The target is a bacterial ABM domain-containing protein, possibly one domain of a longer chain. Its site combines a helical stretch with a neighbouring loop and the adjoining strands, and the binder is a nanobody of 116 residues.

Target sequence: MAILMIHDVSDGRLAEYDRVIKALEAAGQGNPPGRLSHVAARKGDGYLVVDVWESQEAFDRFGQTLVPLLEQAGGRVPTPQIHPVHNVIKGA

Starting nanobody: QVQLQESGGGLVQAGGSLRLSCVASGRLSAWSRLVWFRQAPGKERKFVAAIEFSRTEYAESVKGRFTISRDNAKNTVHLQMNSLKPEDTAVYYCHSYNLLTDEHYWGKGTQVTVSS

A model of the two together, with the target as the first chain:
């Protein structure tokens, strides 16, 4: 079952996000198995990440790498929202 | 569903040490808060120590004597108990709280008895 993952990090900064992305790339996880899409956007002074994952299990495996990197970059670990995917419509 | 099983309890003399372990039956989420509680006879269950990501918390009565640690590869959380006192006598419980799902899991407990 595909899932929608949302990190709404109102107390974070894009520099933290960038550090995490670089660290993931360095760990060989820049394109982790099972992530179908990744979008990051500026939202106010913080940032928003929206992912689609092919399954909860794929995200959970990725979480073992992601969580320490989130903590190293921002000093805390934001908790994402998780929802079952109902529909996906891709652009042209 | 996660099942937790504590081990390492027993009888020890005051001033001694014990190492408690809690093994999960499935992979614990990286977003899990892991907690040791204890319950003395006739008393309410009380917080002892917690680990959440890299952060640790301790009850004042155990600071400097107890150390909580986590081994994600083995799905295990530990409580190293040094300089034990008779007041530490209790059943020690492992607790897991999944921050993504709000699910709580409890172990069955392990008895620690500290004699003077």
């Amino acid at each position: 079952m595909a899932i929608l993952m949302i990190h709404d990090v109102s107390d974070g900064r894009l520099a933290e996000y960038d550090r995490v992305i670089k660290a993931l790339e360095a760990a060989g996880q820049g394109n982790p198995p099972g992530r179908l899409s990744h979008v990051a956007a500026r939202k106010g002074d913080g940032y928003l990440v929206v992912d689609v994952w092919e399954s909860q299990e794929a995200f959970d495996r990725f979480g073992q790498t992601l969580v320490p990197l989130l903590e190293q970059a921002g000093g805390r670990v934001p908790t994402p929202q998780i929802h079952p995917v109902h529909n996906v419509i891709k652009g042209a | 569903q996660v099942q937790l099983q504590e081990s390492g309890g027993g009888l020890v003399q005051a001033g001694g040490s014990l190492r408690l372990s809690c093994v999960a039956s499935g992979r614990l989420s990286a977003w899990s808060r892991l907690v040791w509680f204890r319950q003395a006879p006739g008393k309410e269950r009380k917080f002892v120590a917690a680990i959440e990501f890299s952060r640790t918390e301790y009850a004042e009565s155990v600071k400097g004597r107890f150390t909580i640690s986590r081994d994600n590869a083995k799905n295990t959380v530990h409580l190293q108990m040094n300089s034990l006192k008779p007041e530490d006598t209790a059943v020690y419980y492992c607790h897991s709280y999944n921050l993504l799902t709000d699910e709580h899991y409890w172990g069955k407990g392990t008895q620690v008895t500290v004699s003077s």

Every structure and outcome here is a computed prediction, untested by experiment. Numbering runs sequentially along each chain, without an antibody scheme.

At the start, the nanobody's CDR1 lies along the target's helical stretch around Gln64 and Val67, CDR2 reaches target Glu71 and the loop beyond, and CDR3 meets target Phe59 and Pro80. Substitutions are always in the nanobody, and each trial is compared with the parent, the best design so far.

Trial 1 combines p.Arg27Leu in CDR1 with p.Leu100Val in CDR3. Arg27 rests on target Gln64, and Leu100 on target Phe59 and Pro80. Predicted affinity rises, and this design becomes the parent. Leu27 covers target Asp60, Arg61 and Gln64, while Val100 meets Thr79, Pro80 and Ile82; binder Arg55 loses a hydrogen bond to the target's Gly75 backbone. Removing a positive charge near Arg61 may help, though either substitution could be responsible.

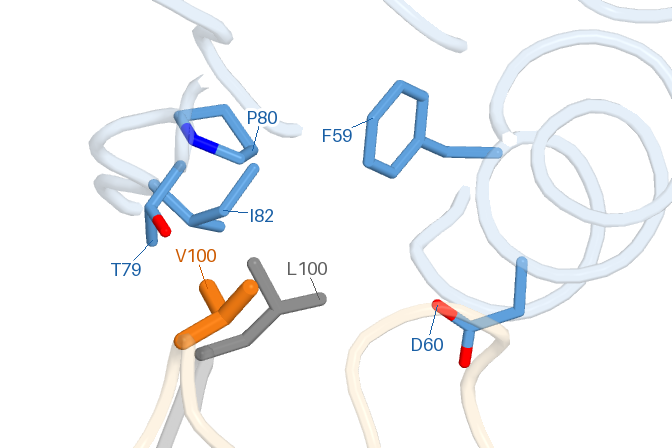
Substitution p.Leu100Val, with the old side chain gray, the new one orange and target residues, including Thr79, Pro80 and Ile82, blue. Throughout, dashed lines are the polar contacts of just the one model drawn; the text goes by what most predictions agree on, which may be fewer bonds.

Trial 2 pairs p.Trp31Ile in CDR1 with p.Ser54Asp in CDR2. Trp31 contacts target His7, Phe59, Val67, Val77 and Pro80 and hydrogen-bonds to the Pro78 backbone. Ser54 bonds to target Glu71 through both backbone and side chain. The pair is predicted to destabilize the complex severely, leaving no reliable pose. Isoleucine lacks the indole's breadth and its NH donor, and aspartate probably repels Glu71.

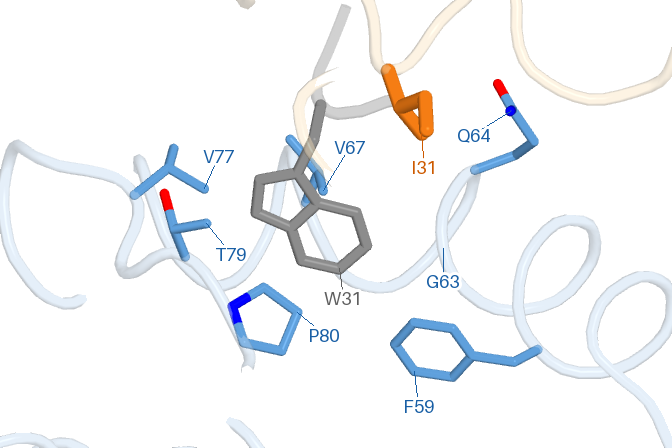
Substitution p.Trp31Ile, overlaid on the parent's pose near target Phe59, Val67 and Pro80.

Trial 3 revisits that hydrophobic contact and the Glu71 bonds with p.Trp31Leu and p.Ser54Tyr. Predicted affinity falls steeply, and the nanobody cannot be placed with confidence. Leucine may underfill the tryptophan's space, while tyrosine may be too long to bond as serine does.

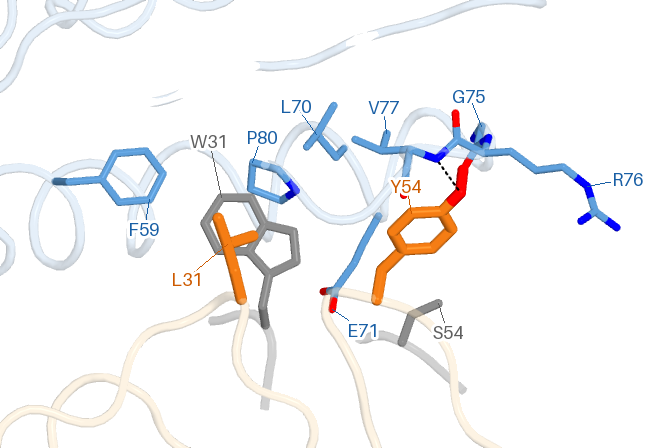
Substitutions p.Trp31Leu and p.Ser54Tyr beside target Phe59, Glu71 and Val77.

Trial 4 makes p.Leu28Ile in CDR1 and p.Phe53Tyr in CDR2. Leu28 bonds to target Gln64 through its backbone, and Phe53 lies against target Val67 and Val77. The combination is expected to enhance affinity and is carried forward. Both positions keep their contacts, and binder Trp31 now also reaches target Leu66. A subtle improvement in fit is plausible, but no new bond explains the gain.

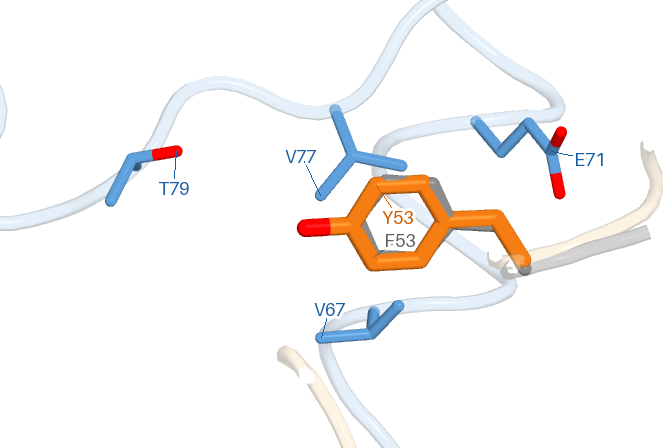
Substitution p.Phe53Tyr near target Val67, Glu71 and Val77.

In trial 5, p.Ala30Asn replaces a CDR1 residue nestled against target Gly63, Gln64 and Val67, and p.Leu99Asn a CDR3 residue that only grazes target Thr79. Together they are predicted to be highly damaging, and the binding mode becomes uncertain. Glycine lets a partner approach a helix closely, so there may be no room for asparagine at position 30.

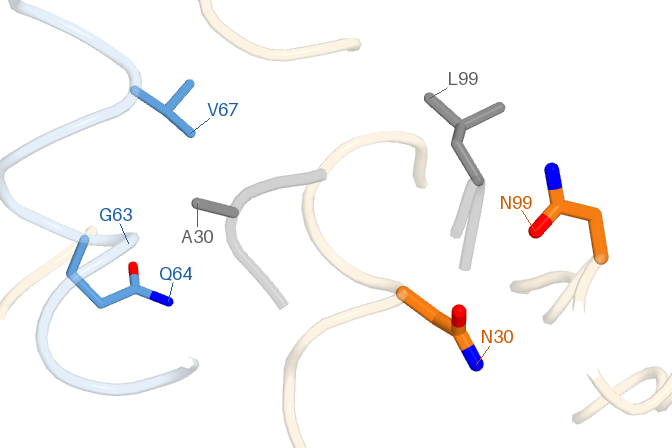
Substitutions p.Ala30Asn and p.Leu99Asn, overlaid on the parent's pose, with target Gly63, Gln64 and Val67.

Trial 6 brings together p.Ser29Pro, p.Tyr53Val and p.Ser54Thr. Ser29 brushes target Gln64, Tyr53 covers the two target valines, and Ser54 holds target Glu71. Modelled binding diminishes sharply, with no dependable pose. Valine offers less surface than a ring, proline constrains the backbone and threonine adds a branch; any of these could contribute.

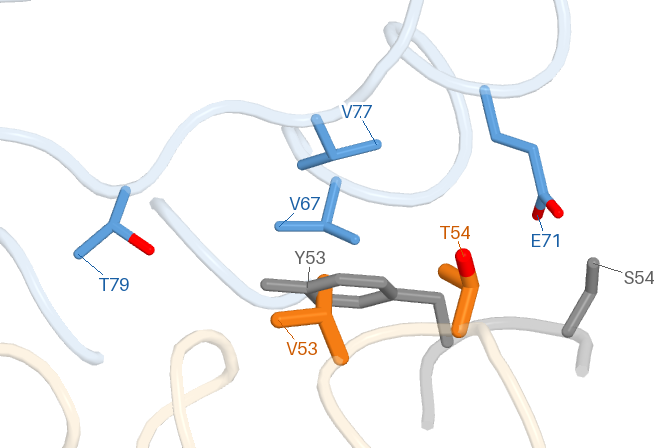
Substitutions p.Tyr53Val and p.Ser54Thr near target Val67, Glu71 and Val77.

Trial 7 tests p.Ala30Gly against the target helix, p.Tyr53Ser over the target valines and p.Leu99Phe at the edge of target Thr79. The set is expected to reduce affinity greatly. Binder Gly30 and Ser29 bond to target Asp60, Ser53 keeps Val67 and bonds to Glu71, and Phe99 remains peripheral. Binder Trp31 trades its bond to the target's Pro78 backbone for one to Phe59, Ser54 loses its backbone bond to Glu71, and Leu27 leaves Gln64. The interface appears to slip, and new hydrogen bonds seem a poor exchange for the original fit.

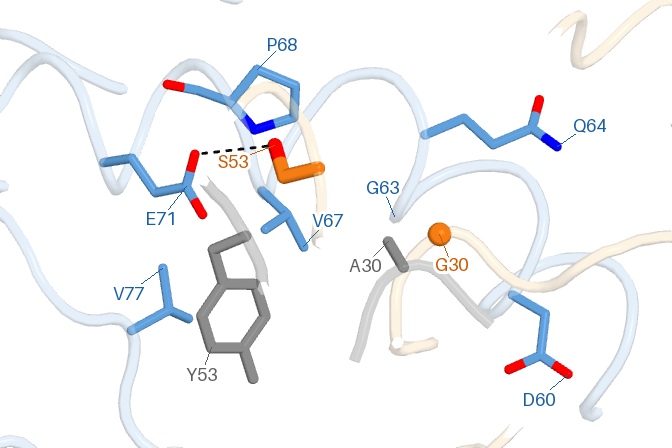
Substitutions p.Ala30Gly and p.Tyr53Ser with target Asp60, Val67 and Glu71.

Trial 8 applies p.Leu27Arg, where leucine spans target Asp60, Arg61 and Gln64, and p.Tyr53Gly, over target Val67 and Val77. A large loss of affinity is predicted, and no trustworthy pose emerges. Glycine presumably leaves the valines uncovered, while arginine returns positive charge near Arg61.

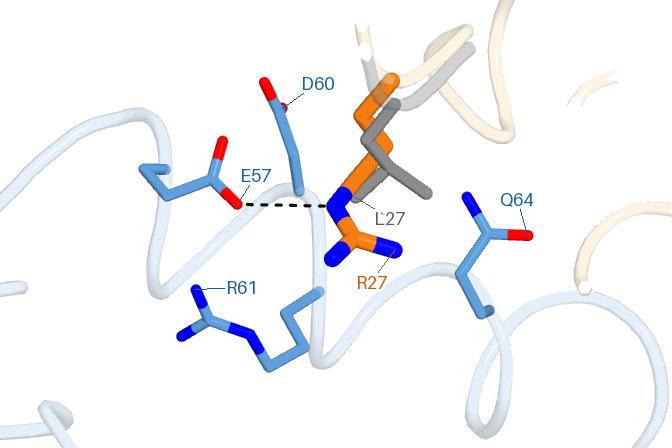
Substitution p.Leu27Arg beside target Glu57, Asp60, Arg61 and Gln64.

Trial 9 comprises p.Ile28Leu, p.Tyr53Leu and p.Arg55Glu. Ile28 bonds to target Gln64, Tyr53 rests on the target valines, and Arg55 has no lasting contact in this parent. The trio is predicted to diminish binding drastically, leaving the placement unresolved. Leu28 supported a pose earlier, so suspicion falls on the lost ring or on added negative charge near target Glu71.

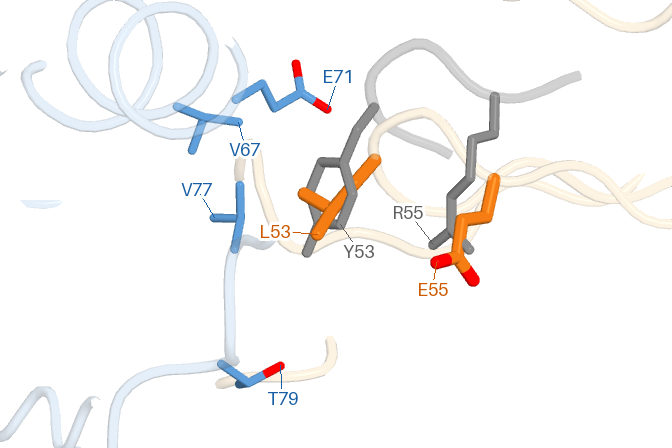
Substitutions p.Tyr53Leu and p.Arg55Glu near target Val67, Glu71 and Val77.

Trial 10 introduces p.Glu52Gln in CDR2, with p.Val100Ile and p.Asp102Lys in CDR3. Of the old residues, only Val100 steadily touches the target, here at Pro80. The changes are predicted to boost binding, giving a new parent. Ile100 reaches both target Pro80 and Ile82, while Gln52 and Lys102 form no stable contacts. The extra carbon may improve packing, and shedding two negative charges may suit a site bearing Asp60 and Glu71; the effects cannot be separated.

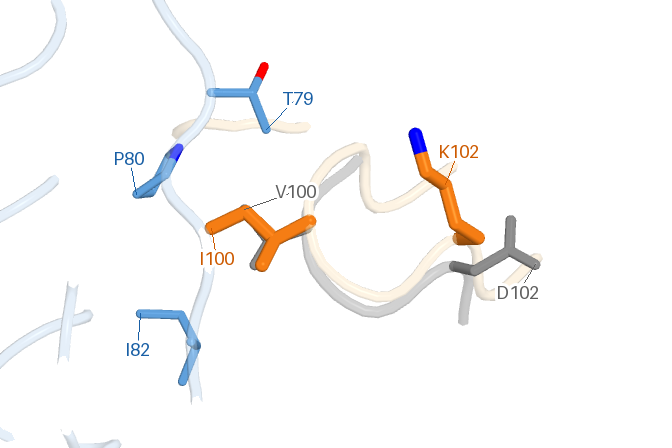
Substitutions p.Val100Ile and p.Asp102Lys with target Thr79, Pro80 and Ile82.

In trial 11, p.Ile28Gln and p.Ser29Ala alter the residues that respectively bond to and brush target Gln64. Computed affinity drops markedly. Gln28 contacts and hydrogen-bonds to target Asp60 instead, Ala29 has no steady partner, and binder Leu27 loses all three of its contacts. The start of CDR1 seems to have been pulled out of position.

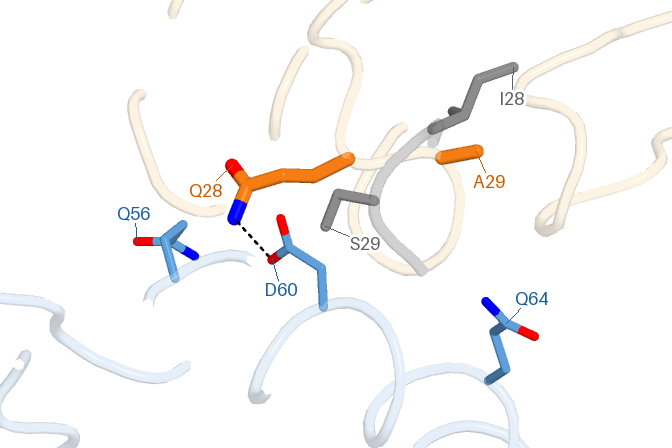
Substitutions p.Ile28Gln and p.Ser29Ala near target Gln56, Asp60 and Gln64.

Trial 12 combines p.Trp31Phe, p.Tyr53Gly and p.Ile100Leu, at the residues covering the target's hydrophobic surface from Phe59 and Val67 to Pro80 and Ile82. The complex is predicted to be strongly destabilized and has no well-defined arrangement. Phenylalanine cannot donate the bond to target Pro78, but with the ring at 53 also gone, its own cost is unknown.

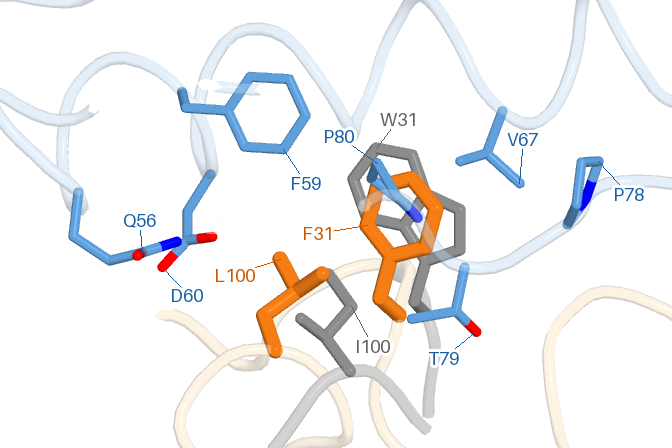
Substitutions p.Trp31Phe and p.Ile100Leu with target Phe59, Pro78 and Pro80.

Trial 13 makes p.Tyr53Leu, over target Val67 and Val77, and p.Ile100Leu, against target Pro80 and Ile82. These are expected to reduce affinity severely, and the docking is uncertain. Both new side chains are hydrophobic, so shape probably matters. The starting design held a pose with Leu100, making the missing ring the likelier cause.

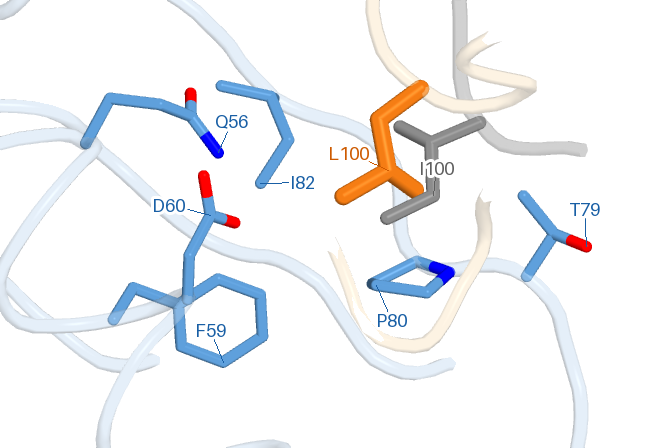
Substitution p.Ile100Leu near target Phe59, Pro80 and Ile82.

Trial 14 tests p.Leu27Asp beside target Asp60, Arg61 and Gln64, p.Tyr53Phe over the target valines, and p.Arg55Ile. In this parent, Arg55 again bonds to the target's Gly75 backbone. Predicted affinity plunges, and no convincing pose remains. Aspartate may repel Asp60, and isoleucine cannot make arginine's bond; Phe53, present in earlier parents, is less suspect.

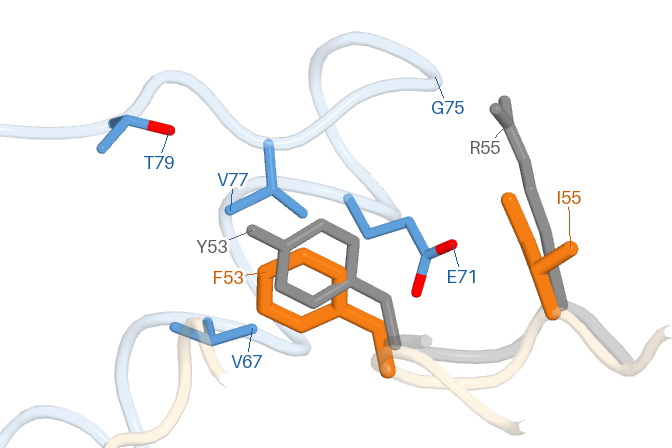
Substitutions p.Tyr53Phe and p.Arg55Ile, overlaid on the parent's pose near target Val67, Gly75 and Val77.

Trial 15 restores two starting residues through p.Leu27Arg and p.Tyr53Phe, at those same contacts with the target helix and valines. The pair is predicted to diminish binding, though less drastically. Phe53 keeps both valines, and binder Trp31 adds target Thr79. Arg27 forms a salt bridge with target Glu57 and touches Asp60 and Arg61, but loses Gln64. Repulsion from Arg61 may offset the bridge, and the missing tyrosine hydroxyl may also count.

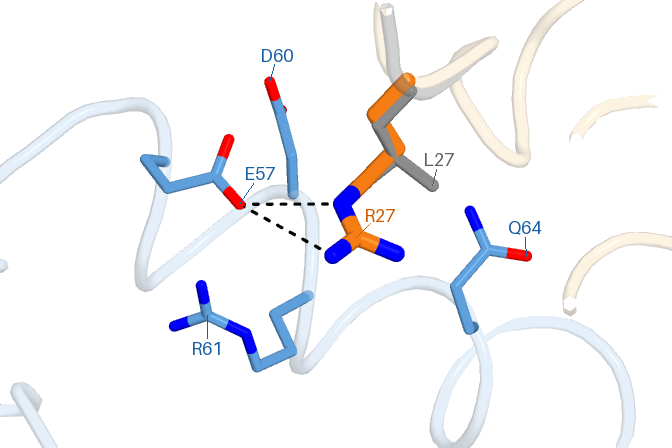
Substitution p.Leu27Arg among target Glu57, Asp60, Arg61 and Gln64.

Trial 16 places p.Tyr53Asp over the target valines and p.Ser54Asp at the bonds to target Glu71. The result is predicted to be very damaging, with no credible pose. Two carboxylates are probably ill suited to a hydrophobic patch bordered by glutamate.

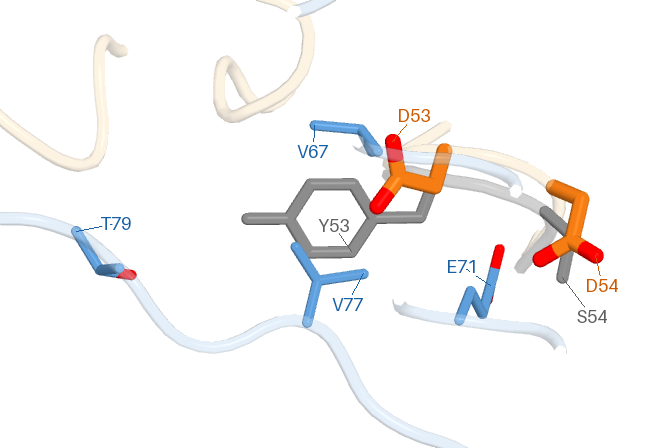
Substitutions p.Tyr53Asp and p.Ser54Asp, overlaid on the parent's pose near target Val67, Glu71 and Val77.

Trial 17 joins p.Ser54Thr, facing target Glu71, with p.Leu99Ile, skimming Thr79, and p.Ile100Tyr, against Pro80 and Ile82. Expected affinity falls a long way, and the nanobody's position is unsettled. Tyrosine may be too bulky here, or threonine may disturb the bonds to Glu71.

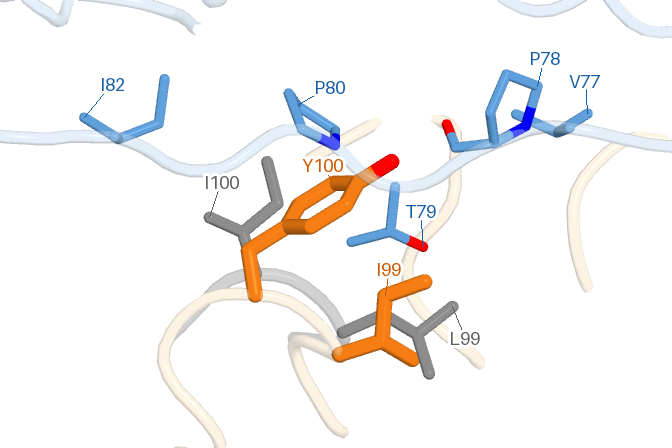
Substitutions p.Ile100Tyr and p.Leu99Ile, overlaid on the parent's pose near target Thr79, Pro80 and Ile82.

The best design is the one from trial 10, carrying p.Arg27Leu, p.Leu28Ile, p.Glu52Gln, p.Phe53Tyr, p.Leu100Ile and p.Asp102Lys. Its predicted binding is far better than at the start, and its interface is confidently modelled, with binder framework residue Asn72 also hydrogen-bonding to target Gln64.

Final nanobody: QVQLQESGGGLVQAGGSLRLSCVASGLISAWSRLVWFRQAPGKERKFVAAIQYSRTEYAESVKGRFTISRDNAKNTVHLQMNSLKPEDTAVYYCHSYNLITKEHYWGKGTQVTVSS

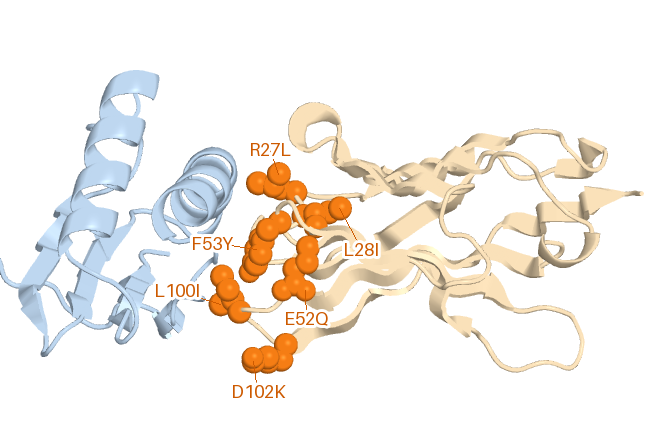
The final complex, with the target pale blue, the binder pale orange and side chains differing from the start as orange spheres.

For this target, the predictions favor a hydrophobic centre edged by well-placed hydrogen bonds. Binder Trp31 supplies a broad ring and a donor for the target's Pro78 backbone. Position 53 wants an aromatic ring over target Val67 and Val77, and position 100 a moderate aliphatic side chain, such as isoleucine, against Pro80 and Ile82. Along the target helix, they favor uncharged Leu27, Ile28 with its backbone bond to Gln64, and small Ala30. In CDR2, compact Ser54 holds target Glu71, and Arg55 can reach Gly75.

Since substitutions always come in groups, these preferences are inferences. The predictions argue against shrinking Trp31, removing the ring at 53, replacing Ala30 or Ser54, charging position 27 and placing acids near target Glu71. They also discourage trading established packing for new polar contacts.